The target was a DUF2007 domain-containing protein from Lentimicrobium.

Target sequence: MKSNSENVPVRIYSGSPWHAALLKSILEDAGIPAFLKDEYIATIAPWNAAPGGYNTTDVMVAGQDFEAGRAIAETFEQNLRNDG

Starting antibody Fv, numbered sequentially along each chain: VH: EVQLVESGGGLVQPGGSLRLSCAASGFSISSHLIHWVRQAPGKGLEWVAVVLDLGGITNYADSVKGRFTISADTSKNTAYLQMNSLRAEDTAVYYCSRLIWFLNRSRAYWGQGTLVTVSS VL: DIQMTQSPSSLSASVGDRVTITCRASQDIGNNLAWYQQKPGKAPKLLIYSATISESGVPSRFSGSRSGTDFTLTISSLQPEDFATYYCQQISFSKPQFTFGQGTKVEIK

Predicted structure:
Amino acid sequence: MKSNSENVPVRIYSGSPWHAALLKSILEDAGIPAFLKDEYIATIAPWNAAPGGYNTTDVMVAGQDFEAGRAIAETFEQNLRNDG
Amino acid sequence: EVQLVESGGGLVQPGGSLRLSCAASGFSISSHLIHWVRQAPGKGLEWVAVVLDLGGITNYADSVKGRFTISADTSKNTAYLQMNSLRAEDTAVYYCSRLIWFLNRSRAYWGQGTLVTVSS
Amino acid sequence: DIQMTQSPSSLSASVGDRVTITCRASQDIGNNLAWYQQKPGKAPKLLIYSATISESGVPSRFSGSRSGTDFTLTISSLQPEDFATYYCQQISFSKPQFTFGQGTKVEIK
């Protein structure tokens, strides 16, 4: 059987709560279980916070799903650039 | 089988309130975009609101901001549109829809619609 | 907000005609546009998504194309069942906003 590293959750995406939640929905429609994990950037340093700060949300999958999940996340990121 | 069923439409006076329901089956609403789209008699489609409960995300068309509230209740697998301060121009058939479009995949599910008439 | 300007608002055509309907987005949305067909009393039916990709079961006479922020639905040879109203919808993931064009009614000449 596979090692513990394949069962350990891995991050495949980090972005706004909107985009992370949308990507999780896409992954689950494709049969890849995923979950969200919040991270906060505004506590890095008071003087470095961007106006309004950032809330980031991570999309996590099981290690065994990393390659499939990351491929979908890369396409999602491409759709978010200027042409989408 | 994915299904969406709207209910709660009816006749209401201007300034009144209604709550529309969108009962979903065949999928969990908590992790999918659920939209409300309306169509006034003889007019075009107008996107009204969206919820993605998973991320606590909602958004609204400018025409309804401050008056309408979209929500989801995962225990009932049902989305809601609370409509307050209704106006004659809110008269329409209201559709609930689940739209997914990504890569070479799409899933477009629409309910049957529920009629809201705002008239004195 | 992103506005979708659809034209024409209506057109008259005969069976066999080539029909072209356009939408312009007020800002860059990439290929994130859908086309719908709607007949009276029915919910809309998805024809094209991602600007150019046909939904399953959609006849090959329907095609979509994009040039910048201008999008086109083409019906290559109009059939009797194609007399309907057509809508574009912005479906970009950039923000949770999914606006429609005003619609184009295709009527028998």

Nothing was measured in the laboratory; every structure and outcome below is a computed prediction.

## Variant 1

Heavy-chain Leu54→Trp with light-chain Phe98→Met scored about level with the starting design, which remained the incumbent. In CDR-H2, the leucine had packed against target Ala21, Lys24 and Leu36, whereas the bulkier tryptophan kept only Leu36. Light-chain position 98 had no lasting contact in either form.

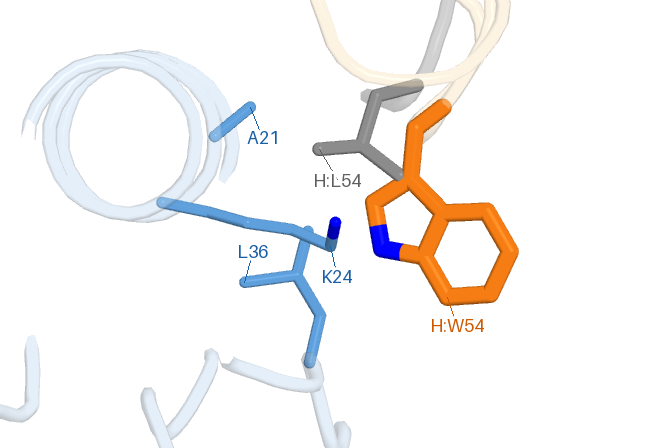
Heavy-chain Leu54→Trp is shown near target Ala21, Lys24 and Leu36, with the old side chain gray, the new one orange and target residues blue. These views use one predicted model apiece and draw its polar contacts as dashes; only those that persist from model to model count as bonds in the text.

## Variant 2

Heavy-chain Phe102→Leu and Arg107→Asn together made a poorer predicted binder, one that could not be placed reliably on the target. In CDR-H3, Phe102 had rested against target Ile26, Ile72, Thr75 and Phe76, while Arg107 only grazed target Asp29. Leucine may have been too small for that largely hydrophobic patch, although the two changes could not be separated.

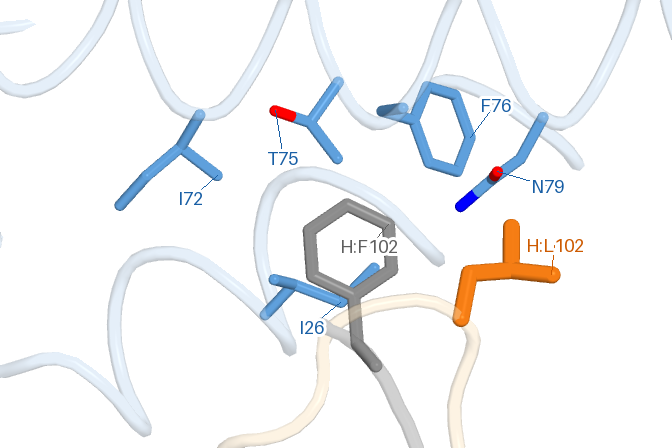
Heavy-chain Phe102→Leu is shown with target Ile26, Ile72, Thr75, Phe76 and Asn79.

## Variant 3

Light-chain Pro96→Leu was predicted to be harmless but no improvement, so the incumbent stayed. The CDR-L3 proline had packed on target Trp18; leucine did likewise and also reached target Leu22. Elsewhere, heavy-chain His32 gained a hydrogen bond to target Asp29, while heavy-chain Leu103 left target Thr75. Added contacts did not necessarily mean a better design.

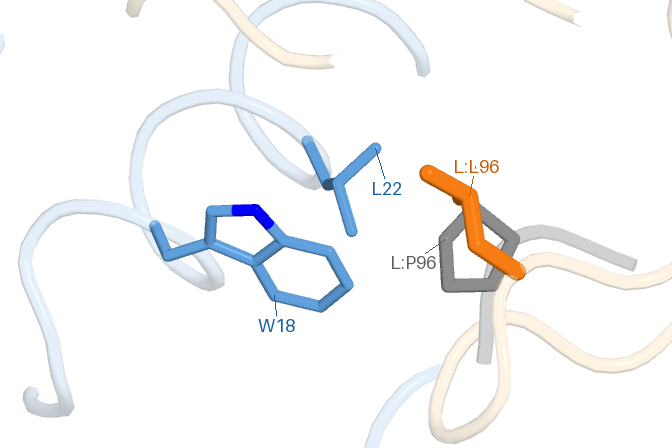
Light-chain Pro96→Leu is shown with target Trp18 and Leu22, the old binder laid onto the new pose.

## Variant 4

With heavy-chain Leu33→Tyr alone, the modelled interaction got much weaker. This CDR-H1 leucine had lain against target Leu22, a natural pairing of aliphatic side chains. The variant had no dependable pose, so the cause could only be inferred: a large, rigid ring with a polar tip probably did not fit there.

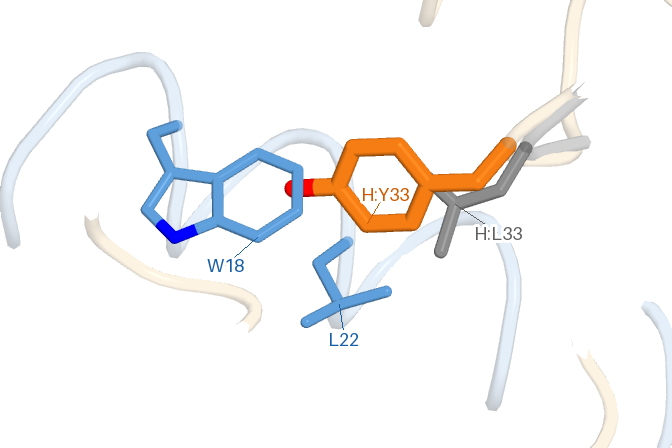
Heavy-chain Leu33→Tyr is shown with target Trp18 and Leu22, the variant laid onto the earlier design's pose.

## Variant 5

Combining heavy-chain Phe102→Tyr with light-chain Asn32→Asp was expected to hurt, and left the binding geometry uncertain. Tyrosine added a hydroxyl to a ring that had occupied a mostly nonpolar site. In CDR-L1, Asn32 had only brushed target Asn79, but aspartate brought negative charge toward a region containing target Asp83. Either could have been responsible.

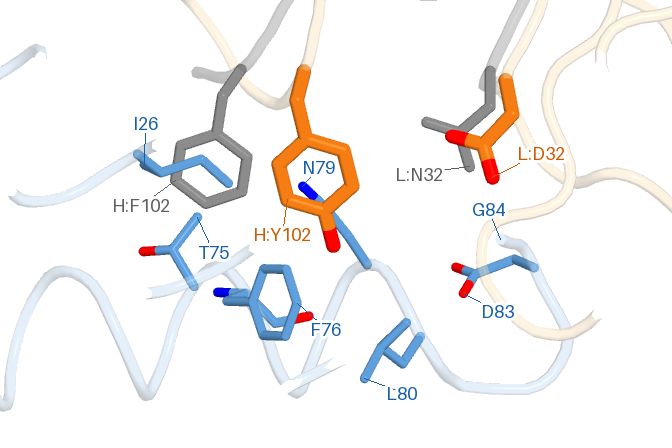
Heavy-chain Phe102→Tyr and light-chain Asn32→Asp are shown with target Ile26, Thr75, Phe76, Asn79, Leu80, Asp83 and Gly84, the variant laid onto the earlier design's pose.

## Variant 6

Heavy-chain Leu54→Thr with light-chain Ile29→Gln scored above the incumbent and replaced it. Threonine gave up the leucine's packing, merely skimming target Ala21 and Leu36. In CDR-L1, Ile29 had made no lasting contact, but glutamine packed against target Asp83 and hydrogen-bonded to it, as suits an amide beside a carboxylate. Heavy-chain His32 also gained a hydrogen bond to target Asp29. The glutamine offered a plausible explanation, though neither change was tested alone.

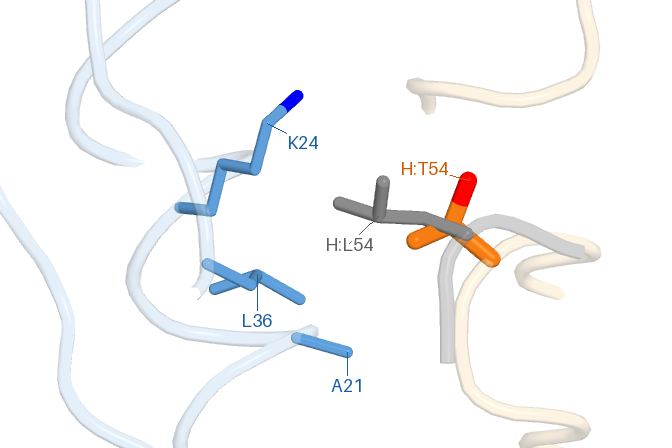
Heavy-chain Leu54→Thr is shown with target Ala21, Lys24 and Leu36.

## Variant 7

Light-chain Lys95→Glu was predicted to be harmful. The CDR-L3 lysine had made only glancing contact with target Trp18 and Asp83, and glutamate held on to neither. The hydrogen bonds from light-chain Gln29 and Ser92 to target Asp83 also disappeared. Reversing the charge near that aspartate probably repelled it and unsettled its other partners.

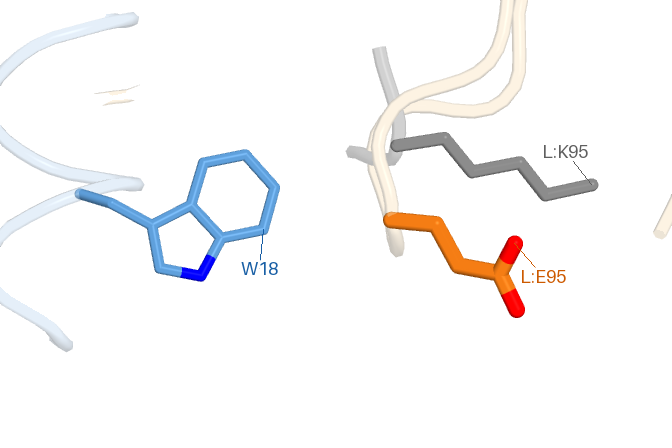
Light-chain Lys95→Glu is shown with target Trp18.

## Variant 8

Heavy-chain Trp101→His together with light-chain Asn32→Arg gave a better predicted binder, which became the incumbent. Neither residue at CDR-H3 position 101 engaged the target steadily. Arginine, longer than the asparagine that had brushed target Asn79, hydrogen-bonded to that residue's backbone, and its positive charge may have suited nearby target Asp83.

The pose also shifted. Heavy-chain Thr54 gained a hydrogen bond to target Lys24, heavy-chain Leu33 moved from target Leu22 to Trp18, and heavy-chain Phe102 exchanged target Ile72 for Leu80. The benefit could not be assigned to one change.

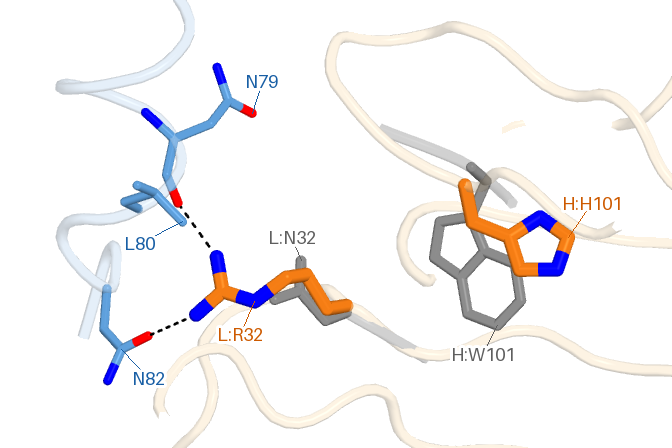
Light-chain Asn32→Arg, made with heavy-chain Trp101→His, is shown with target Asn79, Leu80 and Asn82, the old binder laid onto the new pose.

## Variant 9

Heavy-chain Gly55→Leu plus Phe102→His scored far below the incumbent, and no trustworthy pose emerged. Phe102 had by now been sitting among target Leu22, Ile26, Phe76 and Leu80, a hydrophobic setting likely to disfavor a polar imidazole. Gly55, in CDR-H2, had lain just within reach of target Ala21 and Leu36, where a side chain might have crowded the interface or strained the loop.

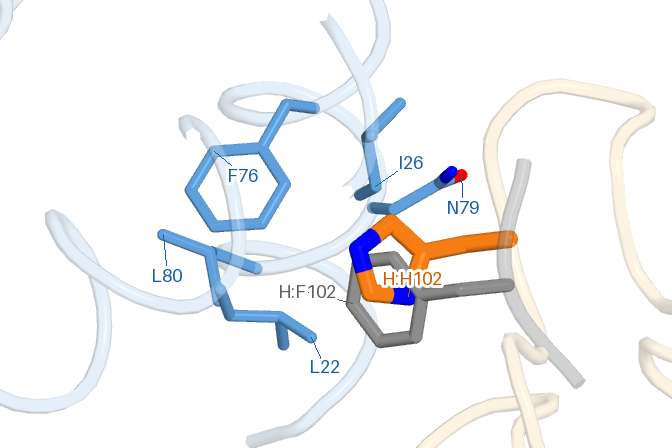
Heavy-chain Phe102→His is shown with target Leu22, Ile26, Phe76, Asn79 and Leu80.

## Variant 10

Light-chain Ser94→Phe left the modelled interaction about as strong as before and was not kept. Serine and phenylalanine alike made only marginal contact with target Trp18. This CDR-L3 position apparently had room for a ring but little for it to pack against.

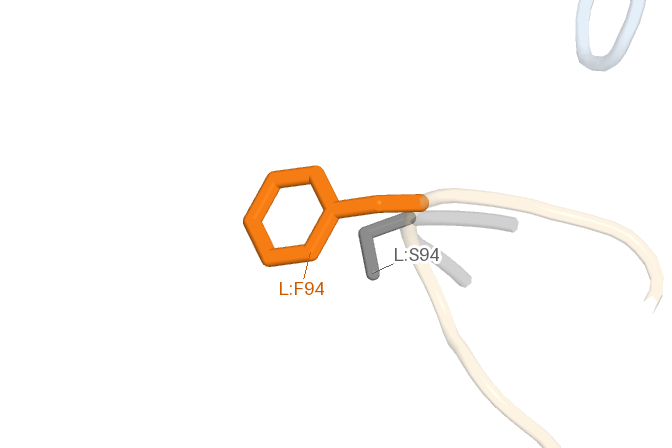
Light-chain Ser94→Phe is shown, with no target residue close enough to be drawn.

## Variant 11

The pairing of heavy-chain Gly55→Asp and Ile100→Ala was expected to hurt badly. Aspartate pressed against target Leu36, which glycine had hardly reached, placing a charge on a nonpolar side chain. Heavy-chain Thr54 lost its hydrogen bond to target Lys24, and heavy-chain Phe102 lost target Leu80. Position 100 had no stable contact before or after, but shrinking it might have removed support from CDR-H3.

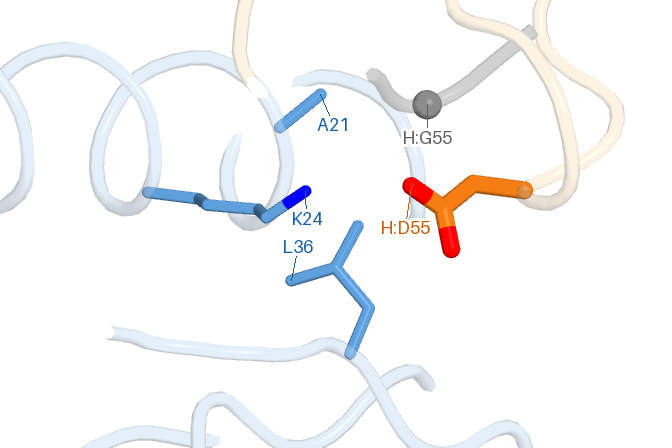
Heavy-chain Gly55→Asp is shown with target Ala21, Lys24 and Leu36.

## Variant 12

Heavy-chain Arg98→Lys with light-chain Phe93→Leu produced a poorer predicted binder. Lysine formed a salt bridge with target Asp29, which the arginine no longer engaged in the incumbent. In CDR-L3, leucine kept the phenylalanine's backbone hydrogen bonds to target Trp18 and His19, added one to Asp83, and packed on Leu22 and Leu80 instead of Leu80 and Asn82.

These local contacts did not explain the decline. Losses elsewhere may have mattered, since heavy-chain Thr54 again parted from target Lys24 and heavy-chain Phe102 from target Leu80.

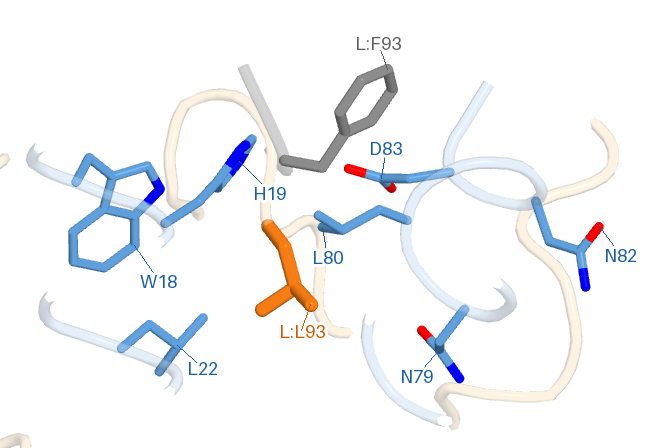
Light-chain Phe93→Leu is shown with target Trp18, His19, Leu22, Asn79, Leu80, Asn82 and Asp83.

## Variant 13

Light-chain Asp28→Val and Ser92→Ile were jointly predicted to be very harmful, and the variant found no convincing pose. Asp28 in CDR-L1 had only grazed target Asn82, and Ser92 in CDR-L3 target Trp18. Such slight contacts did not account for so large a drop; branched, nonpolar replacements may have disturbed the loops themselves.

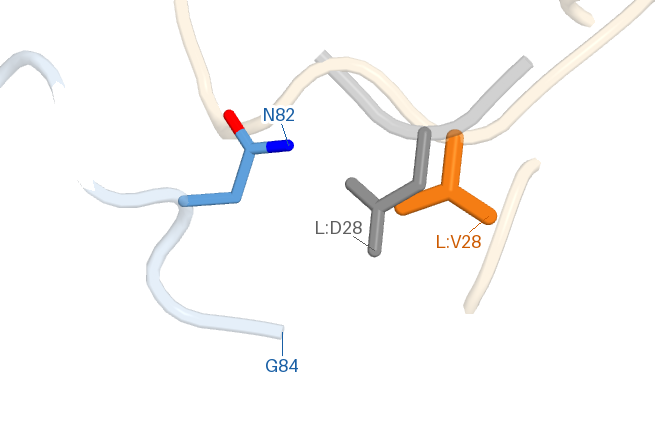
Light-chain Asp28→Val is shown with target Asn82 and Gly84, the variant laid onto the earlier design's pose.

## Variant 14

When heavy-chain Gly55→Tyr was combined with light-chain Pro96→Tyr, the modelled interaction became far weaker and the pose unreliable. Large rings replaced a glycine bordering target Ala21 and Leu36 and a proline resting on target Trp18. Position 96 had earlier accepted leucine, whereas every replacement of Gly55 accompanied a steep decline. That cast suspicion on position 55 without clearing the other tyrosine.

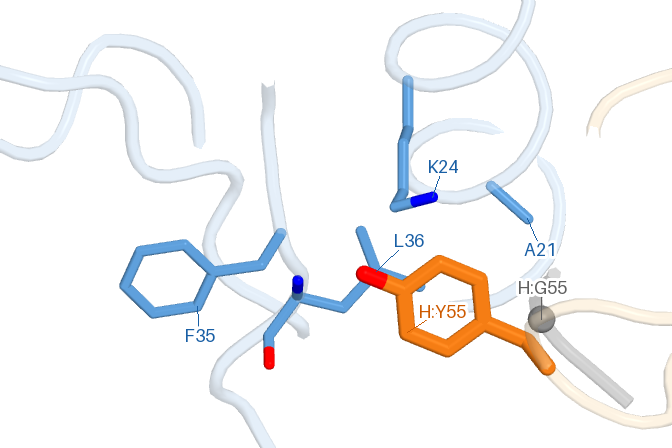
Heavy-chain Gly55→Tyr is shown with target Ala21, Lys24, Phe35 and Leu36, the variant laid onto the earlier design's pose.

## Variant 15

Heavy-chain Leu103→Ile with light-chain Phe93→Tyr scored well below the incumbent. In CDR-H3, Leu103 had packed on target Ile26, Thr75, Phe76 and Asn79; isoleucine retained only the polar Thr75 and Asn79. Tyrosine lost the backbone hydrogen bond to target His19 and packed on Leu22 rather than Leu80 and Asn82. The whole pose shifted, suggesting that a relocated branch, an added hydroxyl or both had spoiled a close fit.

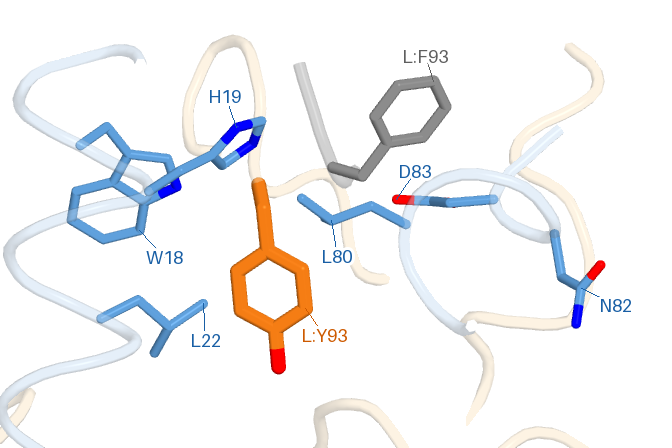
Light-chain Phe93→Tyr is shown with target Trp18, His19, Leu22, Leu80, Asn82 and Asp83.

## Variant 16

A poorer predicted binder resulted from heavy-chain Phe102→Met with light-chain Asp28→Ala. Methionine kept target Phe76 but lost Leu22, Ile26 and Leu80, while alanine gave up the aspartate's faint contact with target Asn82. The lost packing seemed the likelier cause: a slender, flexible chain, though hydrophobic, may not have filled the space as the ring had.

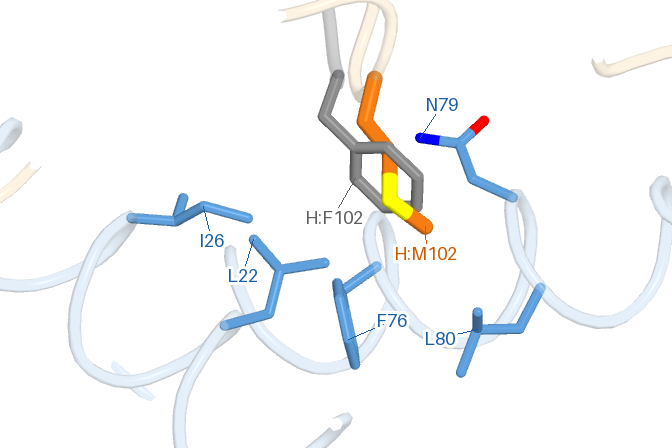
Heavy-chain Phe102→Met is shown with target Leu22, Ile26, Phe76, Asn79 and Leu80.

## Variant 17

Heavy-chain Ser31→Val was predicted to be helpful and gave a new incumbent. In the previous one, this CDR-H1 serine had scarcely met target Ser25 and Glu28. Valine packed against target Ser25 and Asp29, and light-chain Phe98 gained contact with target Trp18. A small branched side chain probably fitted the helix surface more snugly, even among polar residues.

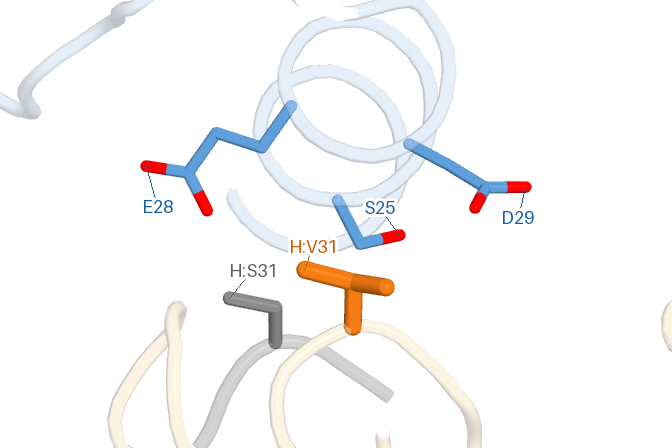
Heavy-chain Ser31→Val is shown with target Ser25, Glu28 and Asp29.

## The resulting design

The best design was variant 17, a far better predicted binder than the start, with a confidently modelled interface. It carried heavy-chain Ser31→Val, Leu54→Thr and Trp101→His, and light-chain Ile29→Gln and Asn32→Arg.

Final sequence: VH: EVQLVESGGGLVQPGGSLRLSCAASGFSISVHLIHWVRQAPGKGLEWVAVVLDTGGITNYADSVKGRFTISADTSKNTAYLQMNSLRAEDTAVYYCSRLIHFLNRSRAYWGQGTLVTVSS VL: DIQMTQSPSSLSASVGDRVTITCRASQDQGNRLAWYQQKPGKAPKLLIYSATISESGVPSRFSGSRSGTDFTLTISSLQPEDFATYYCQQISFSKPQFTFGQGTKVEIK

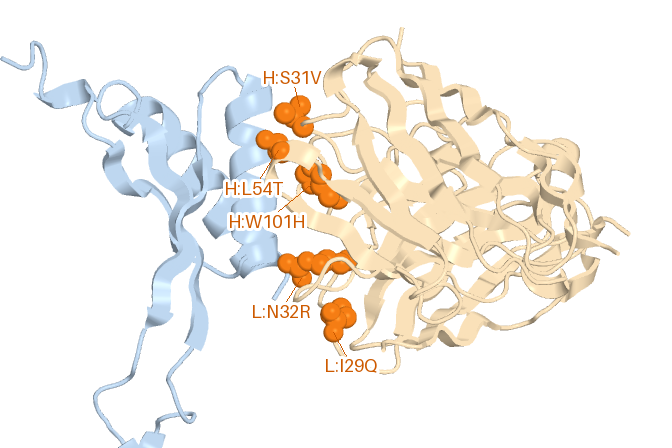
The whole final complex is shown with the target pale blue, the binder pale orange and the side chains that differ from the start as orange spheres.

At the center, the predictions favored hydrophobic side chains of the right shape against the target's helices. Heavy-chain Phe102 packed on target His19, Leu22 and Leu80, and heavy-chain Leu103 on target Ile26, Phe76 and Asn79. Light-chain Phe93 combined packing on target His19 and Leu80 with backbone hydrogen bonds to Trp18 and His19. Heavy-chain Leu33, Leu52 and Ile57 and light-chain Pro96 and Phe98 covered the patch formed by target Trp18, Ala21 and Leu22.

At the edges, they favored compact residues and polar partners. Heavy-chain Val31 fitted against target Ser25 and Asp29, heavy-chain Thr54 hydrogen-bonded to target Lys24 and Glu28, and light-chain Arg32 formed a salt bridge with target Asp83.

The predictions argued against a bulky ring at heavy-chain position 33 and negative charge near target Asp83, most clearly at light-chain position 95. On the less direct evidence of paired changes, they also favored keeping heavy-chain Gly55, Phe102 and Leu103 and light-chain Ser92 and Phe93, and avoiding even conservative replacements in the hydrophobic center.